# Nanobody variants against a bacterial DUF985 domain-containing protein

Target, a bacterial DUF985 domain-containing protein: MGTTAEVFRSAHRVQVLDRNVERAALTAIYFLLTEREFSRWHRVDSDEIWHYHEGDAIELLLFDDQGLRRMSLGPVERATRSTIVVPAGTWQAARSTGAYTLVGCAVGPGFEFADFSLAVDRPDIATRIADAGPDPARFI

Starting nanobody, numbered sequentially: EVQLVESGGGLVQPGRSLTLSCAASGFDIRFFVLGWYRQAPGKQRELVAAIFSDDINYADSVKGRFTISRDNAKNSIYLQMNSLRPEDTALYYCAALDSFLARPYWGQGTQVTVSS

Modelled complex:
Amino acid sequence: MGTTAEVFRSAHRVQVLDRNVERAALTAIYFLLTEREFSRWHRVDSDEIWHYHEGDAIELLLFDDQGLRRMSLGPVERATRSTIVVPAGTWQAARSTGAYTLVGCAVGPGFEFADFSLAVDRPDIATRIADAGPDPARFI
Amino acid sequence: EVQLVESGGGLVQPGRSLTLSCAASGFDIRFFVLGWYRQAPGKQRELVAAIFSDDINYADSVKGRFTISRDNAKNSIYLQMNSLRPEDTALYYCAALDSFLARPYWGQGTQVTVSS
């Protein structure tokens, strides 16, 4: 089972005008993702920044109205980035490409469960992801 | 192994109260999004209340009537349901979510029936 640690939750509160809700200005976690597990398709209503810290690269899958995209988060090299932004409302899934990856994930405005959705709970989205292929469907 | 065991459901009259309990084992509840969901016959499962760290979220239909709480020492969460209405009738599930893995775990459910 993966390990999450909350690194930061801002004491500053902000109003999110387009959703008319109040949130912490920023939240951040560390997460240790191992080869035994993967991040299933989910969506957060705030922007999320992934930071690579250690280990093998992560394959990050994104899905939106333009379809499926794949990105690699890892050490600074030609084919990988050490920082990737997942825009608010984008469906995302991820796996480590090796034994483990340590990442930081920051969400602004800060994460609350009300902002979180699972593809498994959205038949319309789950169907569209499964139609993109058997590989992305494995993360549902 | 992650396990969630609900208790406290039953038949009650409108306007009365019930407390649901959920005992968790196999993980530390401090690091999961924990919550209560309910499913009425013929309807989709819906979120009732969730707790993560110091953040609590309630469905609009239960705000002011229901209270979720957490006891870390007992590795348990609770749902205090006040001013119960017939539309609160449902099978209530305890759930734990690893929000990064987006991996939900479900209990078997406890029935709440609100009827005259």
């Amino acid at each position: 089972m993966g390990t999450t640690a909350e690194v930061f939750r801002s004491a500053h509160r902000v109003q999110v005008l387009d959703r008319n809700v109040e949130r912490a200005a920023l939240t951040a976690i560390y997460f240790l993702l191992t080869e035994r597990e993967f991040s299933r398709w989910h969506r957060v209503d705030s922007d999320e920044i992934w930071h690579y810290h250690e280990g093998d690269a992560i394959e990050l899958l994104l899905f939106d109205d333009q379809g499926l995209r794949r990105m690699s988060l890892g050490p600074v090299e030609r084919a990988t980035r050490s920082t990737i932004v997942v825009p608010a409302g984008t469906w995302q899934a991820a796996r480590s490409t090796g034994a483990y990856t340590l990442v930081g994930c920051a969400v602004g405005p800060g994460f609350e469960f009300a902002d979180f959705s699972l593809a498994v709970d959205r038949p319309d989205i789950a169907t569209r992801i499964a139609d993109a292929g058997p590989d992305p469907a494995r993360f549902i | 192994e992650v396990q969630l065991v609900e208790s406290g459901g039953g038949l009650v009259q409108p306007g009365r109260s019930l407390t649901l309990s959920c005992a968790a084992s196999g993980f530390d509840i401090r690091f999961f999004v924990l919550g209560w969901y309910r499913q009425a016959p013929g309807k989709q499962r819906e979120l009732v209340a969730a707790i993560f760290s110091d953040d609590i979220n309630y469905a609009d239909s239960v705000k002011g009537r229901f209270t979720i709480s957490r006891d870390n020492a007992k590795n348990s969460i609770y749902l205090q349901m006040n001013s119960l209405r017939p539309e609160d009738t449902a099978l209530y599930y305890c759930a734990a979510l690893d929000s990064f893995l987006a991996r939900p775990y479900w209990g078997q459910g406890t029935q709440v029936t609100v009827s005259s």

All structures and outcomes here are computed predictions, not experimental measurements.

## The CDRs and the target's phenylalanines

N57→L + D98→N is expected to reduce affinity sharply. In the starting nanobody, CDR2's N57 has no lasting contact and CDR3's D98 only grazes target T4 and F31. The mutant cannot be placed reliably, and such sparse contacts do not explain why or reveal which change is responsible.

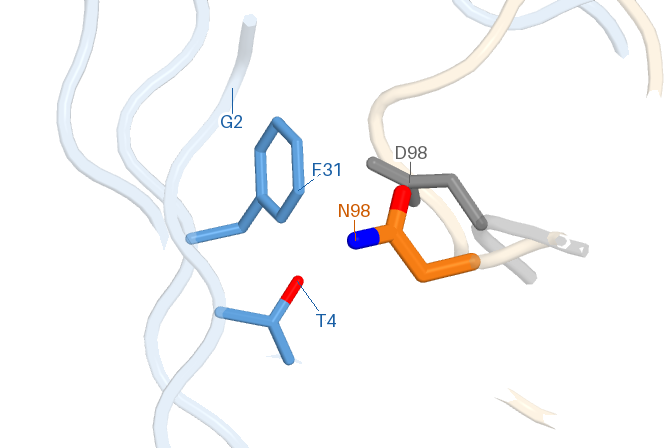
D98→N is overlaid on the earlier pose near target G2, T4 and F31, with the old side chain gray, the new one orange and target residues blue. The close-ups each come from a single predicted structure, whose polar contacts are dashed; the text goes by what most predictions agree on, which may be fewer bonds.

V33→I leaves predicted binding about the same. This CDR1 valine rests against target F113, and isoleucine also reaches target F111. The added contact brings no clear benefit, so valine stays.

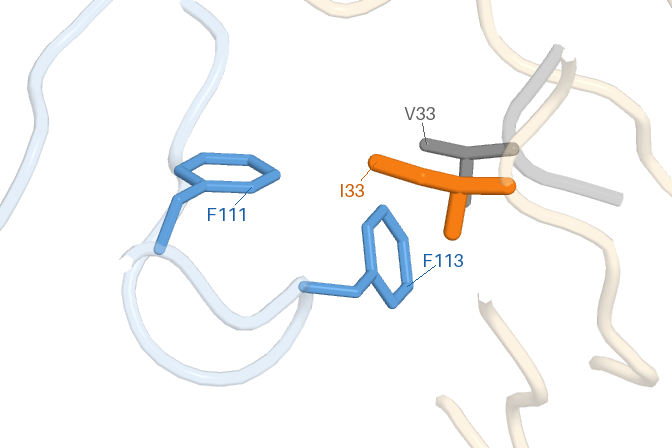
V33→I is shown with target F111 and F113.

L101→V comes out far behind in the prediction. The CDR3 leucine lies against target F31, E37 and F38 while its backbone hydrogen-bonds to that of target R40. With valine, no dependable binding position emerges. A shorter side chain that branches near the backbone may be unable to fill the same space while preserving that bond.

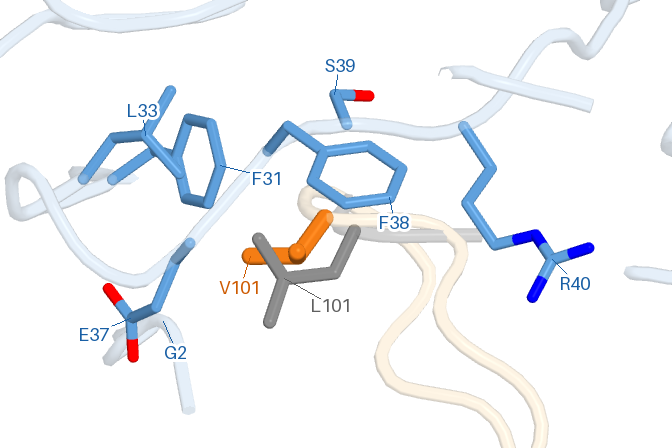
L101→V is shown with target F31, E37, F38 and R40.

With D55→Q, predicted binding is weaker. CDR2's D55 forms a salt bridge with target R9, despite lying against the similarly charged target E112. The glutamine mutant's placement is uncertain, but attraction to the arginine probably matters more than relief from the neighboring acid.

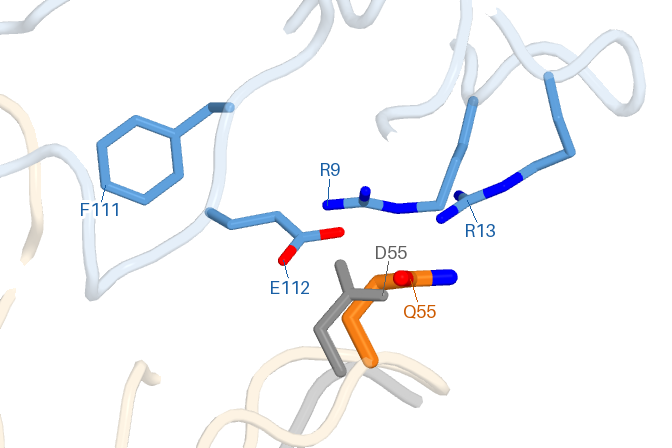
D55→Q is shown with target R9, R13 and E112.

F52→Y + S99→V is expected to enhance affinity greatly and becomes the working design. The packing partners stay the same: target F111 for binder position 52, and target F111 and F116 for position 99. Valine may suit these rings better than polar serine, while tyrosine keeps an aromatic ring and adds a hydroxyl. Neither change is tested alone, so the gain belongs to the pair.

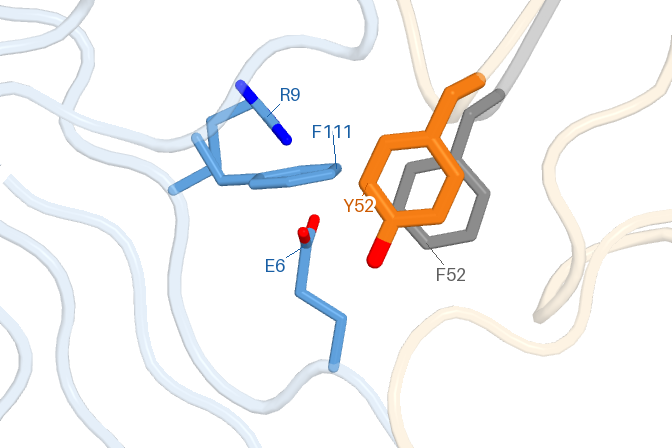
F52→Y is shown with target E6, R9 and F111.

## The edges of CDR2 and CDR3

The modelled interface deteriorates badly with A50→R + P104→N. In the working design, A50 touches target F113 and P104 touches target L118, whereas the mutant finds no convincing fit. Arginine may crowd a nonpolar site, and replacing proline may loosen CDR3, but the two effects cannot be separated.

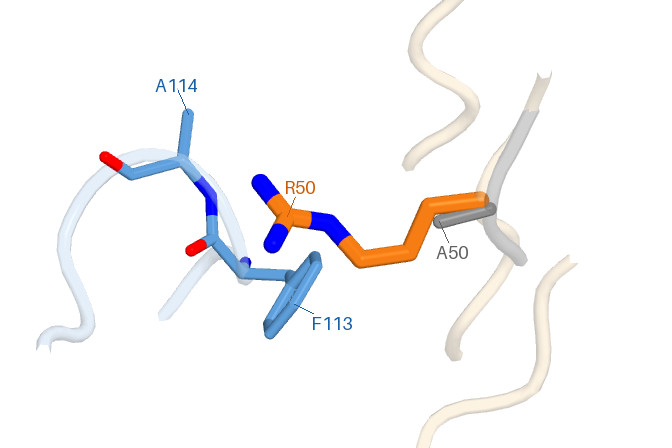
A50→R is overlaid on the earlier pose beside target F113 and A114.

For S53→D + R103→D, predicted binding is much weaker. Binder S53 hydrogen-bonds to target E6 and R9, and binder R103 lies against target R40 despite their shared charge. Aspartate at 103 might seem a natural partner for that arginine, yet the mutant yields no trustworthy complex. Repulsion between the new D53 and target E6 could contribute, as could the loss of R103's long side chain.

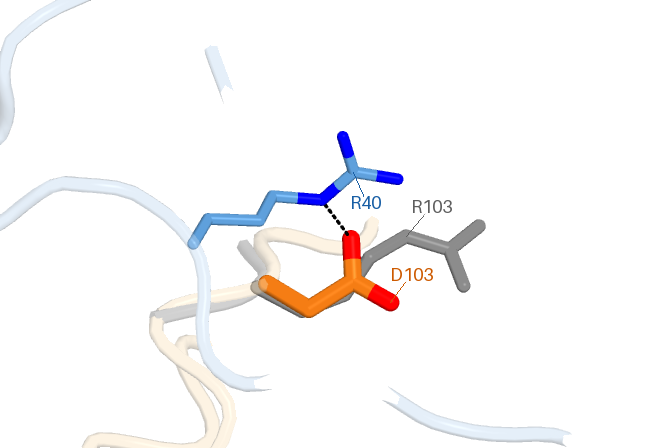
R103→D is shown with target R40.

## The CDR3 tip and the CDR2 loop

F100→G comes out ahead in the prediction and is carried forward. The phenylalanine's contacts with target I29, F31 and C105 disappear, but the backbone hydrogen bond to target S39 survives, and binder V99 now reaches target T4. Glycine's small size or backbone freedom may let the loop settle more comfortably, outweighing the lost packing.

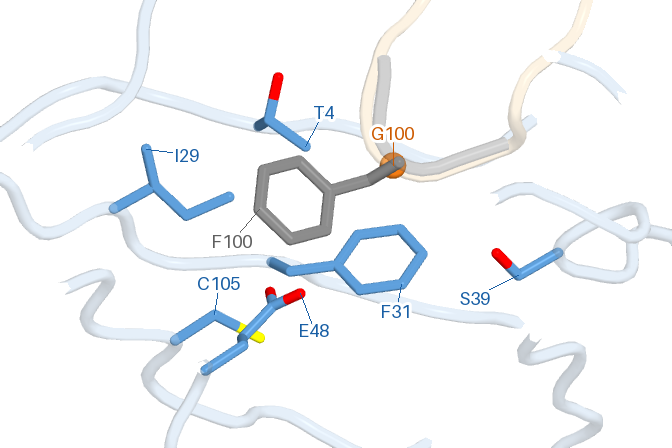
F100→G is shown with target T4, I29, F31, S39 and C105.

Y52→Q + D55→N is expected to reduce affinity. Glutamine still touches target F111, position 55 shifts from target E112 to target R9, and binder V99 loses target T4. Giving up the aromatic ring, the negative charge or both could account for the setback.

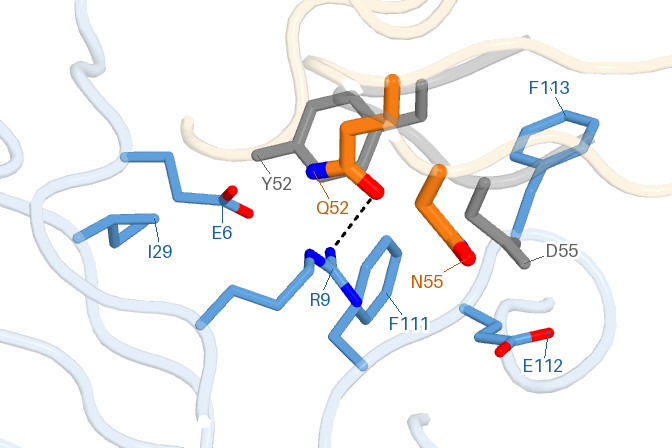
Y52→Q + D55→N is shown with target R9, F111 and E112.

## The bases of the loops

A50→M + D98→P falls far behind the working design in the prediction. Binder A50 sits against target F113 and D98 merely brushes target G2 and T4, while the mutant has no well-defined placement. Methionine may be too large, or proline may bend CDR3 unfavorably.

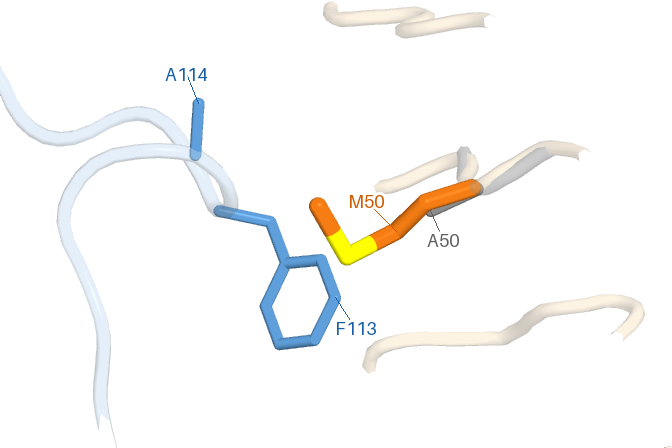
A50→M is overlaid on the earlier pose beside target F113 and A114.

Predicted affinity is essentially unchanged by L34→V. Neither side chain at this CDR1 position makes a persistent contact with the target, which fits the neutral result. The working design keeps leucine.

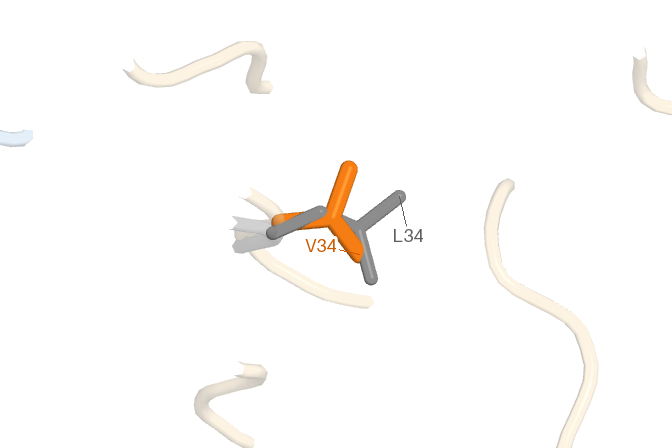
L34→V is shown with no target residue near enough to draw.

## The charged contacts

The modelled interface deteriorates with R103→N. In the current model, binder R103 forms a salt bridge with target E37 as well as lying against target R40. Asparagine still touches R40 and replaces the repulsion with a hydrogen bond, but it gives up the salt bridge, which appears to be worth more.

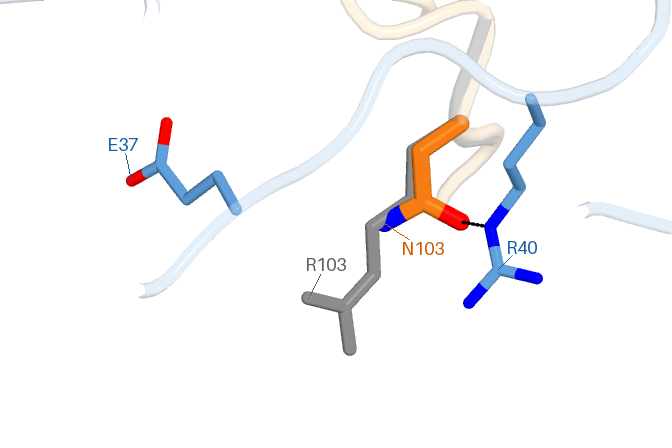
R103→N is shown with target E37 and R40.

With D55→E, predicted binding is stronger, and the change joins the working design. The aspartate at this stage lies against target E112 without a salt bridge. Glutamate remains near that acid but bridges to target R9 and R13, plausibly because its extra methylene extends its reach. Binder N57 also gains hydrogen bonds to target E112 and the backbone of target F113 and A114.

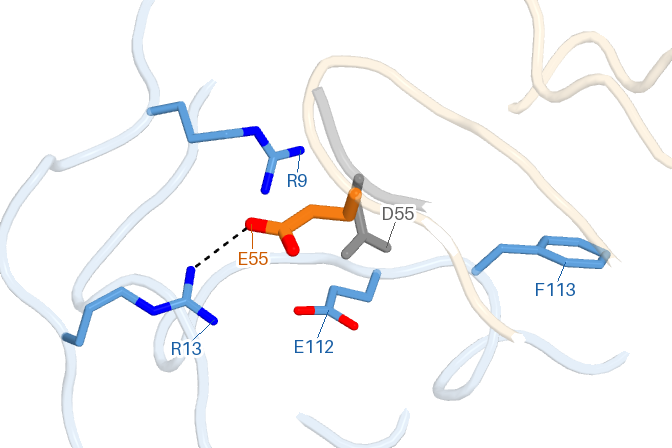
D55→E is shown with target R9, R13, E112 and F113.

## The CDR3 tip beside target S39

G100→W is expected to reduce affinity substantially. Tryptophan keeps the backbone bond to target S39 and adds packing against target T4, I29, F31 and C105, while binder V99 gains target F116. Elsewhere, binder F32 loses target G2, and both the S53 hydrogen bond and the E55 salt bridge to target R9 break. Accommodating the large ring may shift the nanobody away from these partners.

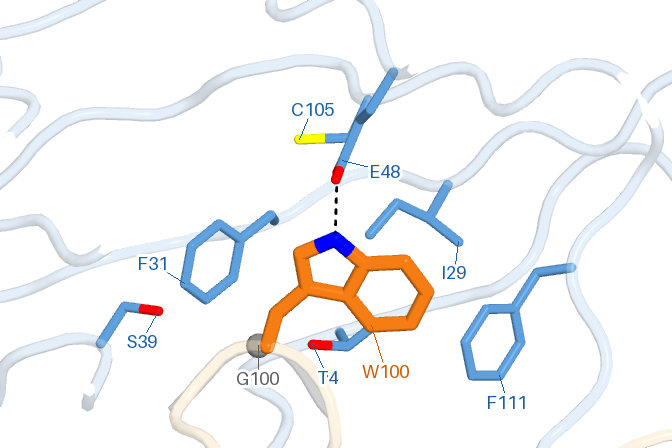
G100→W is shown with target T4, I29, F31, S39 and C105.

G100→M comes out behind in the prediction. Methionine also keeps the bond to target S39, and it touches target T4, I29, F31 and W50. Binder D98 gains a hydrogen bond to target T4, and V99 meets target F116. However, binder F32 loses target G2 and N57 loses its bonds to the target backbone, again suggesting that filling this site costs contacts farther away.

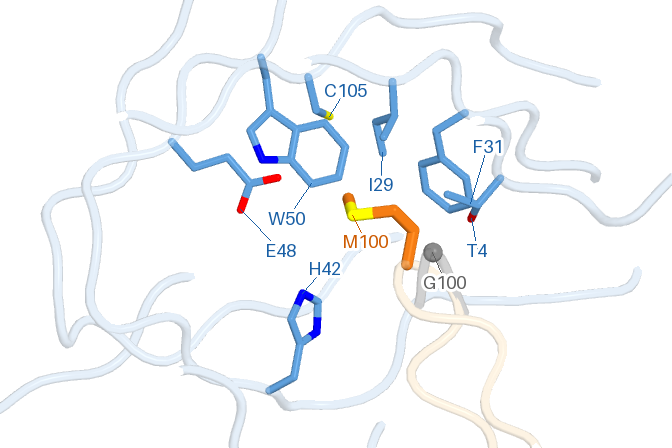
G100→M is shown with target T4, I29, F31 and W50.

## The whole interface

The best design overall carries F52→Y + D55→E + S99→V + F100→G, and its predicted binding is much stronger than that of the starting nanobody.

Its sequence: EVQLVESGGGLVQPGRSLTLSCAASGFDIRFFVLGWYRQAPGKQRELVAAIYSDEINYADSVKGRFTISRDNAKNSIYLQMNSLRPEDTALYYCAALDVGLARPYWGQGTQVTVSS

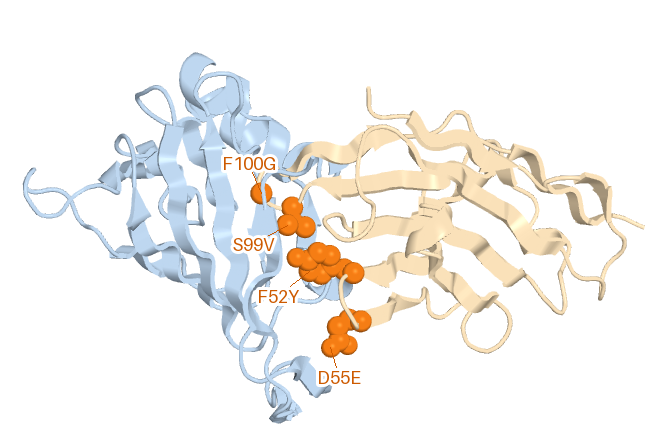
The final complex shows the target in pale blue and the binder in pale orange, with side chains that differ from the start as orange spheres.

The predictions favor a binder that covers target F111, F113 and F116 with nonpolar or aromatic side chains, here V33, L47, A50, L97 and the jointly introduced Y52 and V99. In CDR3, they favor glycine at 100 and leucine at 101, whose backbones bond to target S39 and R40, and arginine over asparagine at 103, although its bridge to target E37 is absent from the final model. In CDR2, they favor a long acidic side chain at 55 to reach target R9 and R13, flanked by the hydrogen-bonding S53 and N57.

The changes to avoid, by these predictions, are adding bulk at binder position 100, shortening L101 to valine and neutralizing position 55. Large residues at 50 and replacements of S53, N57, D98 or P104 also look risky, though that evidence comes only from paired changes. Extra packing at the CDR3 tip is disfavored when it comes at the cost of CDR2's polar contacts.